# Mutating a nanobody against the UPF0122 protein Teth39_1278

The surface this nanobody covers is mostly helical, takes in an N-terminal loop, and mixes charged, aromatic and aliphatic side chains. It belongs to the UPF0122 protein Teth39_1278 from Thermoanaerobacter pseudethanolicus. All structures and binding outcomes here are computed, not measured.

Target sequence: MDDDFLFMTLLYDFYGALLTDKQREIFEMYYLNDYSLGEISELLDISRQGVYDTLKRAESSLEFFEEKLGLVKRHQEIMNKLDKIKKGIEIIRERERDPEILKIIEEIAREIEELNP

Starting nanobody: AVQLQASGGGFVQPGGSLRLSCAASGFTSDISVMGWFRQAPGKEREFVSYIHKRGGRTYYEDSVKGRFTISRDNSKNTVYLQMNSLRAEDTATYYCAANDITTREDEFYQYWGQGTQVTVSS

Here is the predicted structure of the unmutated complex.
């Protein structure tokens, strides 16, 4: 999976509601639906330069919001930590034999799964 | 103005490897992406790969995924294309290009290097 498209979709998940309607439409066509700039130009009946300029502004806005708010970075850090915790809990679960402790482990595993399905 | 210098092309047998380099100089502050295009004789120029300046995010054309790796060295303003498992259809002139936003369409890239020839033949 290409890192740039994944990162842009994460930015869009967090900040897409802050874009204009036109910016969202063009961003979705390009990043989510894999249309080329030329295809978008034909479908929306606007110039290829107009598509390019709108996409440029959308990307700049999303990156600006992330620079100021850092929500994507924070999300990725949390997900990475949860994955490490999940792996550690599986090791403990496999080795633990006390039913009361295993019940607590299952509760923890359930909470983690709700945060990172 | 930005100037791009591509190098590293050559002759190689199928299955072989080559590493292309593209050094950027000049006012690079407006550059957000650097990438590679290629053009075989009689064909249109096609997108190969790009790498984003910040964070090193990458994208690859499907036909080169898993065989080519794009990378960068920010201390030298240089982008590399490691080409492994080369095939005859990879034979082309390879061009380094740079732009202020990501795109797979060559018409929007603002800066272009001179091509470097890659020939894959037995």
């Amino acid at each position: 999976m290409d890192d740039d498209f994944l990162f842009m979709t994460l930015l869009y998940d967090f900040y897409g509601a802050l874009l204009t309607d036109k910016q969202r439409e063009i961003f979705e066509m390009y990043y989510l639906n894999d249309y080329s700039l030329g295809e978008i130009s034909e479908l929306l009946d606007i110039s290829r330069q107009g598509v390019y300029d709108t996409l440029k502004r959308a990307e700049s806005s999303l990156e600006f919001f992330e620079e100021k708010l850092g929500l994507v970075k924070r999300h990725q850090e949390i997900m990475n930590k949860l994955d490490k915790i999940k792996k550690g809990i599986e090791i403990i679960r496999e080795r633990e034999r006390d039913p009361e402790i295993l019940k607590i482990i299952e509760e923890i595993a359930r909470e983690i799964e709700e945060l990172n399905p | 103005a930005v100037q791009l210098q591509a190098s590293g092309g050559g002759f190689v047998q199928p299955g072989g490897s080559l590493r292309l380099s593209c050094a950027a100089s000049g006012f690079t502050s407006d550059i957000s992406v650097m990438g590679w295009f290629r053009q075989a004789p009689g064909k249109e120029r096609e997108f190969v790969s790009y790498i984003h300046k910040r964070g090193g995010r990458t994208y690859y054309e499907d036909s080169v995924k898993g065989r080519f790796t794009i990378s960068r060295d920010n201390s030298k303003n240089t982008v590399y294309l490691q080409m492994n498992s080369l095939r005859a259809e990879d034979t082309a002139t390879y061009y380094c290009a740079a732009n202020d936003i990501t795109t797979r369409e060559d018409e929007f890239y603002q800066y272009w290097g001179q091509g470097t020839q890659v020939t894959v033949s037995s």

Numbering runs sequentially along each chain, without an antibody scheme. Every mutation is in the binder, and each variant is built on and compared with the working design, the best so far. The starting nanobody has no reliably modelled pose.

## p.Phe108Trp

Q: What does p.Phe108Trp, a larger aromatic ring in CDR3, do?

A: Predicted binding is unchanged and remains poor. No dependable pose emerges, so the starting design stays.

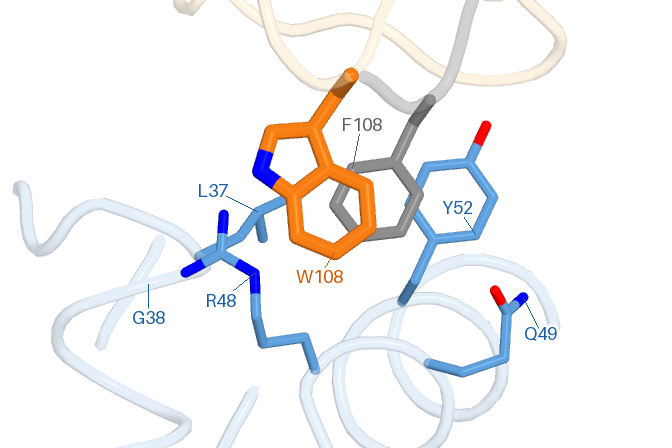
The p.Phe108Trp site with target Leu37, Arg48 and Tyr52, showing the old side chain in gray, the new in orange and target residues in blue. Throughout, dashed lines are the polar contacts of just the one model drawn; the description keeps to bonds found in a majority of the models.

## p.Arg57Ser + p.Phe108Trp

Q: How does p.Arg57Ser + p.Phe108Trp fare?

A: It ranks just as poorly and is dropped. Removing a CDR2 charge while enlarging the CDR3 ring leaves the nanobody's placement uncertain.

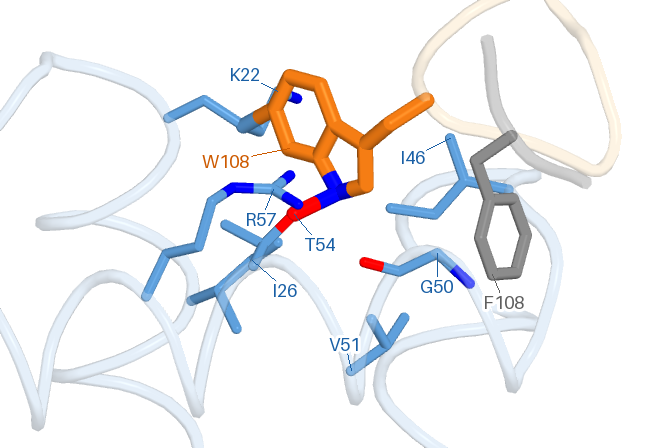
The p.Phe108Trp site, with the old binder overlaid on the new pose, and target Lys22, Ile26 and Ile46.

## p.Tyr59Arg + p.Ile101Glu

Q: What about p.Tyr59Arg + p.Ile101Glu?

A: It is no more likely to bind, by the model. A positive charge in CDR2 and a negative one in CDR3 yield no trustworthy pose, and neither is kept.

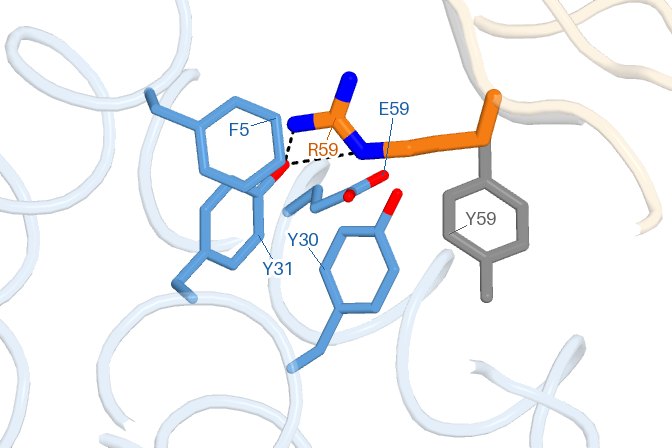
The p.Tyr59Arg site, with the old binder overlaid on the new pose, and target Phe5, Tyr30, Tyr31 and Glu59.

## p.Asp100Tyr

Q: Does p.Asp100Tyr, an aromatic in place of a CDR3 acid, alter the prediction?

A: Predicted binding stays equally poor. There are no reliable contacts to interpret, and the mutation is discarded.

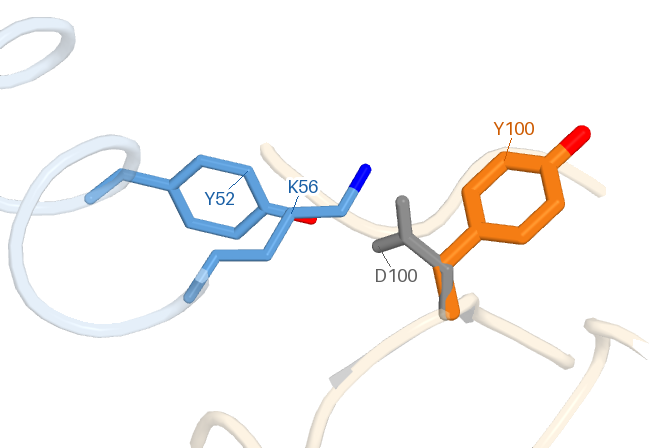
The p.Asp100Tyr site with target Tyr52 and Lys56.

## p.His52Gln

Q: What follows from p.His52Gln in CDR2?

A: The variant ranks no better. With a neutral amide here, the model still cannot settle on a pose, and the starting design remains.

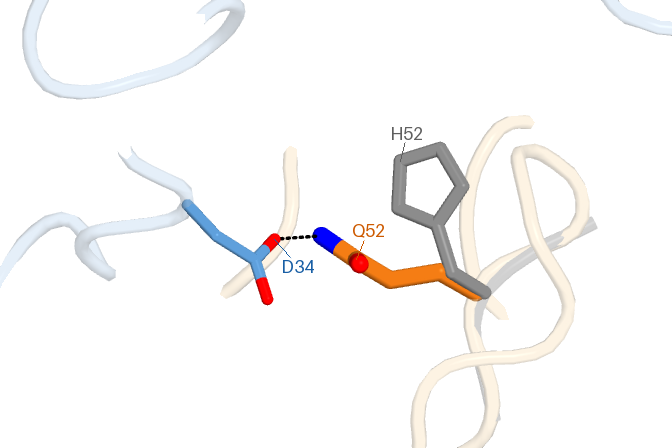
The p.His52Gln site, with the old binder overlaid on the new pose, and target Asp34.

## p.His52Arg + p.Asp100Glu

Q: How does p.His52Arg + p.Asp100Glu fare?

A: Predicted binding is greatly improved, and this becomes the working design. A defined pose appears, in which binder Arg52 forms salt bridges with target Asp4, Glu59 and Glu63. In CDR3, Glu100 lies against target Lys56 and pairs with its charge. Arginine plausibly suits the acidic cluster, and glutamate reaches farther than aspartate, but neither mutation can be credited alone.

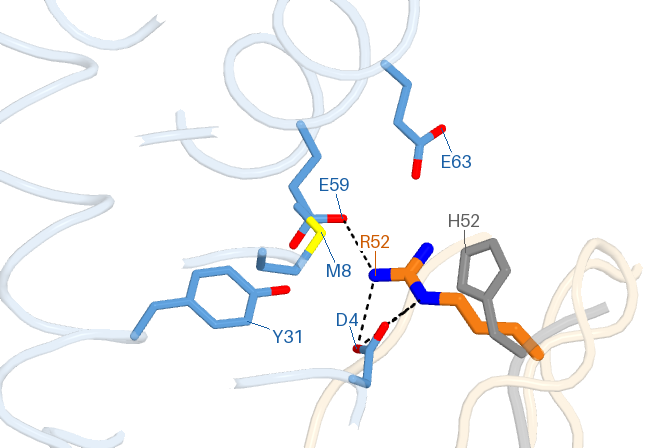
The p.His52Arg site with target Asp4, Glu59 and Glu63.

## p.Arg57Ser

Q: What does p.Arg57Ser do to this working design?

A: Predicted binding is sharply reduced, so arginine stays. Binder Arg57 rests against target Asp4 and Phe7 and forms salt bridges with Asp4 and Glu63. With serine, the pose becomes unreliable. Those contacts seem to help anchor CDR2 in this particular sequence.

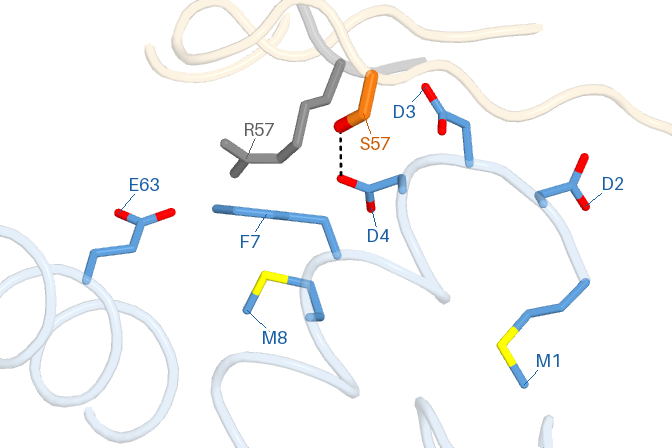
The p.Arg57Ser site with target Asp4, Phe7 and Glu63.

## p.Tyr59Met + p.Ile101Val

Q: What is the effect of p.Tyr59Met + p.Ile101Val?

A: The variant ranks worse and is set aside. Methionine keeps tyrosine's contact with target Phe5, but valine touches only target Lys56, where isoleucine also reaches Tyr52.

Salt bridges from binder Arg52 to target Glu59 and binder Glu100 to target Lys56 disappear. Although some contacts form elsewhere, binder Asp62 also nears the like-charged target Asp34. Thinner packing and poorer charge pairing may both contribute, and the mutations' effects cannot be separated.

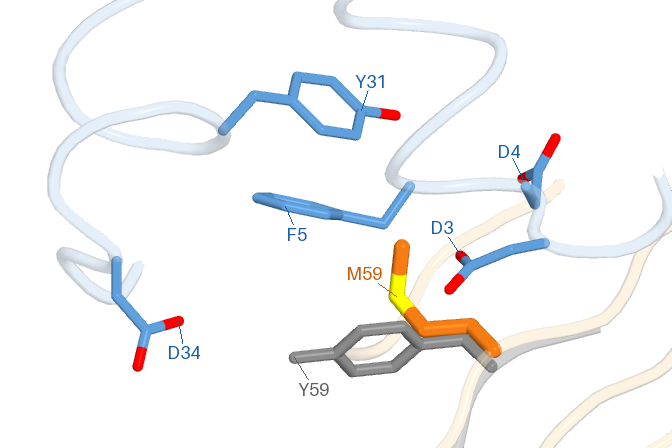
The p.Tyr59Met site with target Asp4, Phe5 and Asp34.

## p.Phe108Trp

Q: How does p.Phe108Trp behave alongside binder Arg52 and Glu100?

A: It is predicted to be tolerated, ranking about the same, and is not adopted. Either ring sits against target Leu37, Arg48 and Tyr52, though tryptophan loses Gln49. Binder Arg52 also loses its salt bridge to target Glu63. The extra bulk brings no evident gain here.

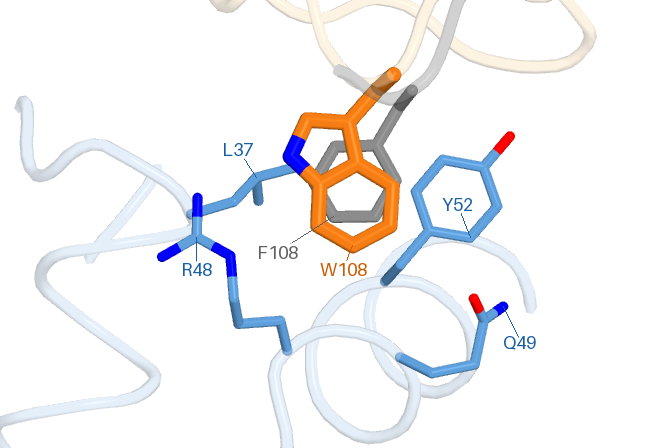
The p.Phe108Trp site with target Leu37, Arg48, Gln49 and Tyr52.

## p.Arg54Ser + p.Gly55Asn

Q: What happens with p.Arg54Ser + p.Gly55Asn in CDR2?

A: The modelled interface deteriorates, and neither mutation is kept. Serine gives up arginine's salt bridge to target Glu63, while asparagine, replacing a glycine with no lasting contact, only grazes target Phe7. Binder Arg57 trades its bridges to target Asp4 and Glu63 for Asp3, and binder Thr58 loses its backbone pairing with target Asp2. A looser hold on the acidic patch is a plausible cause.

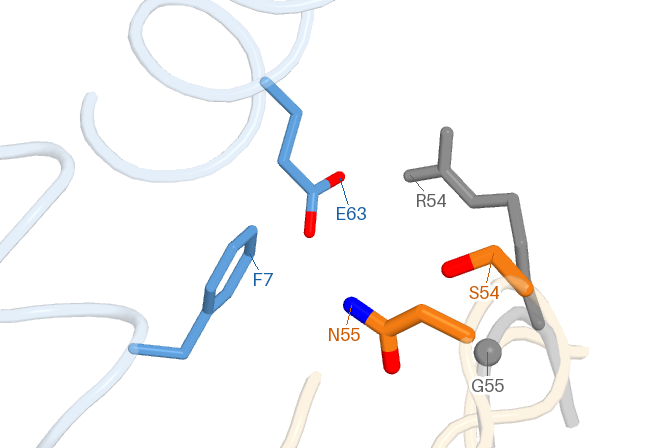
The p.Arg54Ser + p.Gly55Asn sites with target Phe7 and Glu63.

## p.Thr102Ser

Q: What comes of p.Thr102Ser, which removes a methyl group in CDR3?

A: The variant ranks better and becomes the working design. Both residues merely brush target Asp4, Tyr30, Tyr31 and Glu59, so their own contacts do not explain the gain. Binder Arg52 adds a hydrogen bond to target Tyr31, perhaps because serine leaves more room.

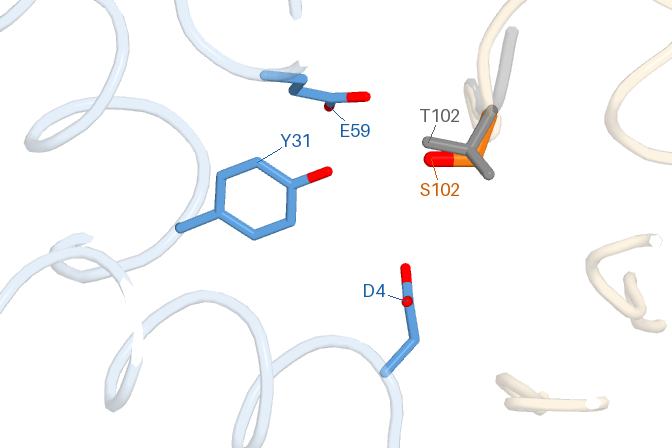
The p.Thr102Ser site with target Asp4, Tyr31 and Glu59.

## p.Asn99Thr

Q: How does p.Asn99Thr in CDR3 compare?

A: It is predicted to be advantageous and is carried forward. Threonine preserves asparagine's hydrogen bond to target Tyr52, which now also bonds to the backbone of binder Glu100. Binder Arg54 gains a salt bridge to target Glu67, and binder Arg52 meets target Met8.

In exchange, Arg52 loses its polar links to target Asp4 and Tyr31, and binder Glu105 its bridge to target Arg48. The branched side chain may seat the loop more favorably overall.

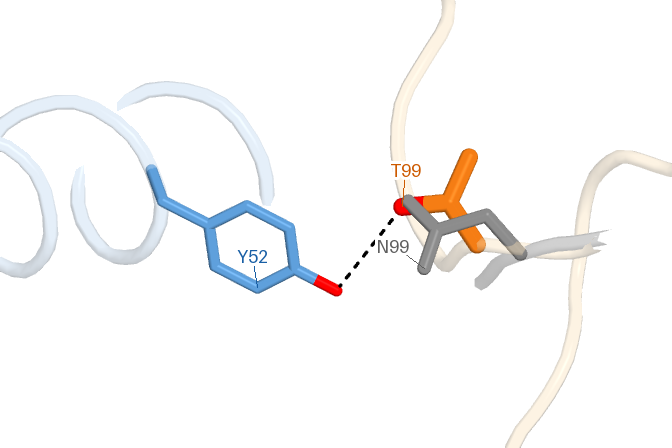
The p.Asn99Thr site with target Tyr52.

## p.Arg57Ser + p.Phe108Trp

Q: What does p.Arg57Ser + p.Phe108Trp do with binder Thr99 and Ser102 in place?

A: The variant is more likely to bind, by the model, and both mutations are kept. Binder Ser57 lacks arginine's salt bridges but hydrogen-bonds to target Asp4 and still lies against Asp4 and Phe7. Binder Trp108 covers target Leu37, Arg48 and Tyr52, as phenylalanine does. Binder Arg54 settles against target Glu63, while binder Arg104 and Glu105 lose contacts.

These changes do not clearly explain the gain. Earlier, serine alone is very damaging and tryptophan alone neutral in the model, so the benefit probably depends on their pairing or the intervening mutations.

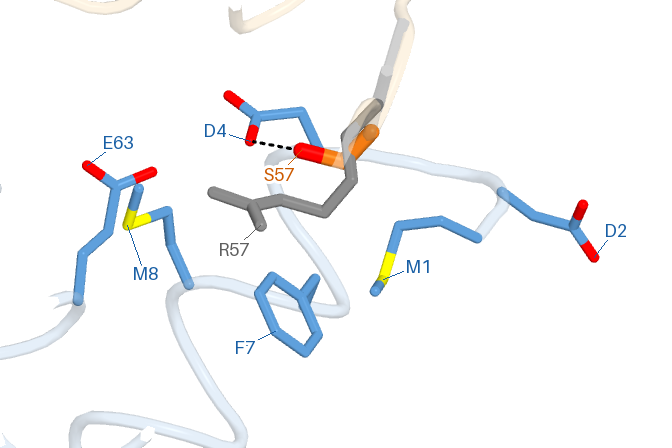
The p.Arg57Ser site with target Asp4, Phe7 and Glu63.

## p.Glu107Gln

Q: What results from p.Glu107Gln, which neutralizes a CDR3 acid?

A: Predicted binding is essentially unchanged, and glutamate stays. Its salt bridge to target Arg48 dwindles to a glancing contact with glutamine, while hydrogen bonding to target Asp2 shifts from binder Thr58 to Tyr59. The bridge appears dispensable here.

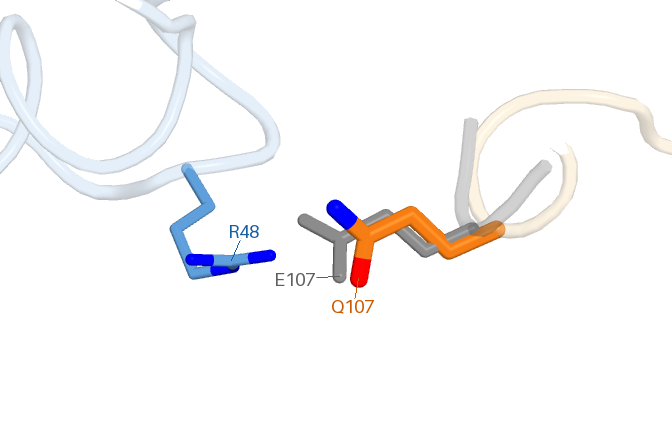
The p.Glu107Gln site with target Arg48.

## The final design and what the predictions favor

The best design carries p.His52Arg + p.Arg57Ser + p.Asn99Thr + p.Asp100Glu + p.Thr102Ser + p.Phe108Trp. It ranks far better than the start, with a confidently modelled interface.

Final sequence: AVQLQASGGGFVQPGGSLRLSCAASGFTSDISVMGWFRQAPGKEREFVSYIRKRGGSTYYEDSVKGRFTISRDNSKNTVYLQMNSLRAEDTATYYCAATEISTREDEWYQYWGQGTQVTVSS

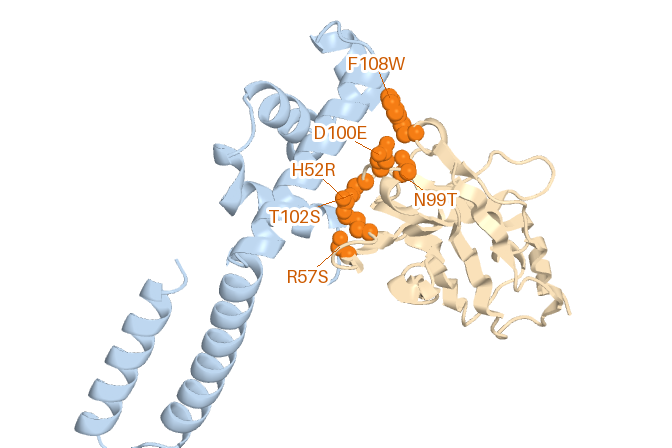
The whole final complex, with the target pale blue, the binder pale orange and side chains that differ from the start as orange spheres.

In CDR2, the predictions favor long, positive side chains facing the target's acidic helix: binder Arg52 at target Glu59 and Glu63, and binder Arg54 at target Glu63 and Glu67. Near the target's N-terminus, binder Tyr50 and Ser57 hydrogen-bond to target Asp4, binder Thr58 pairs with the target backbone, and binder Tyr59 covers target Phe5.

In CDR3, they favor an acid at 100 for target Lys56, small hydroxyl-bearing residues at 99 and 102, isoleucine at 101 against target Tyr52, Leu55 and Lys56, and an aromatic at 108 over target Leu37, Arg48 and Tyr52. The charge at binder position 107 seems optional.

The predictions disfavor p.Tyr59Met + p.Ile101Val and p.Arg54Ser + p.Gly55Asn. They also caution against removing binder Arg57 in isolation, since serine there is favored only in the design that also has Thr99, Ser102 and Trp108.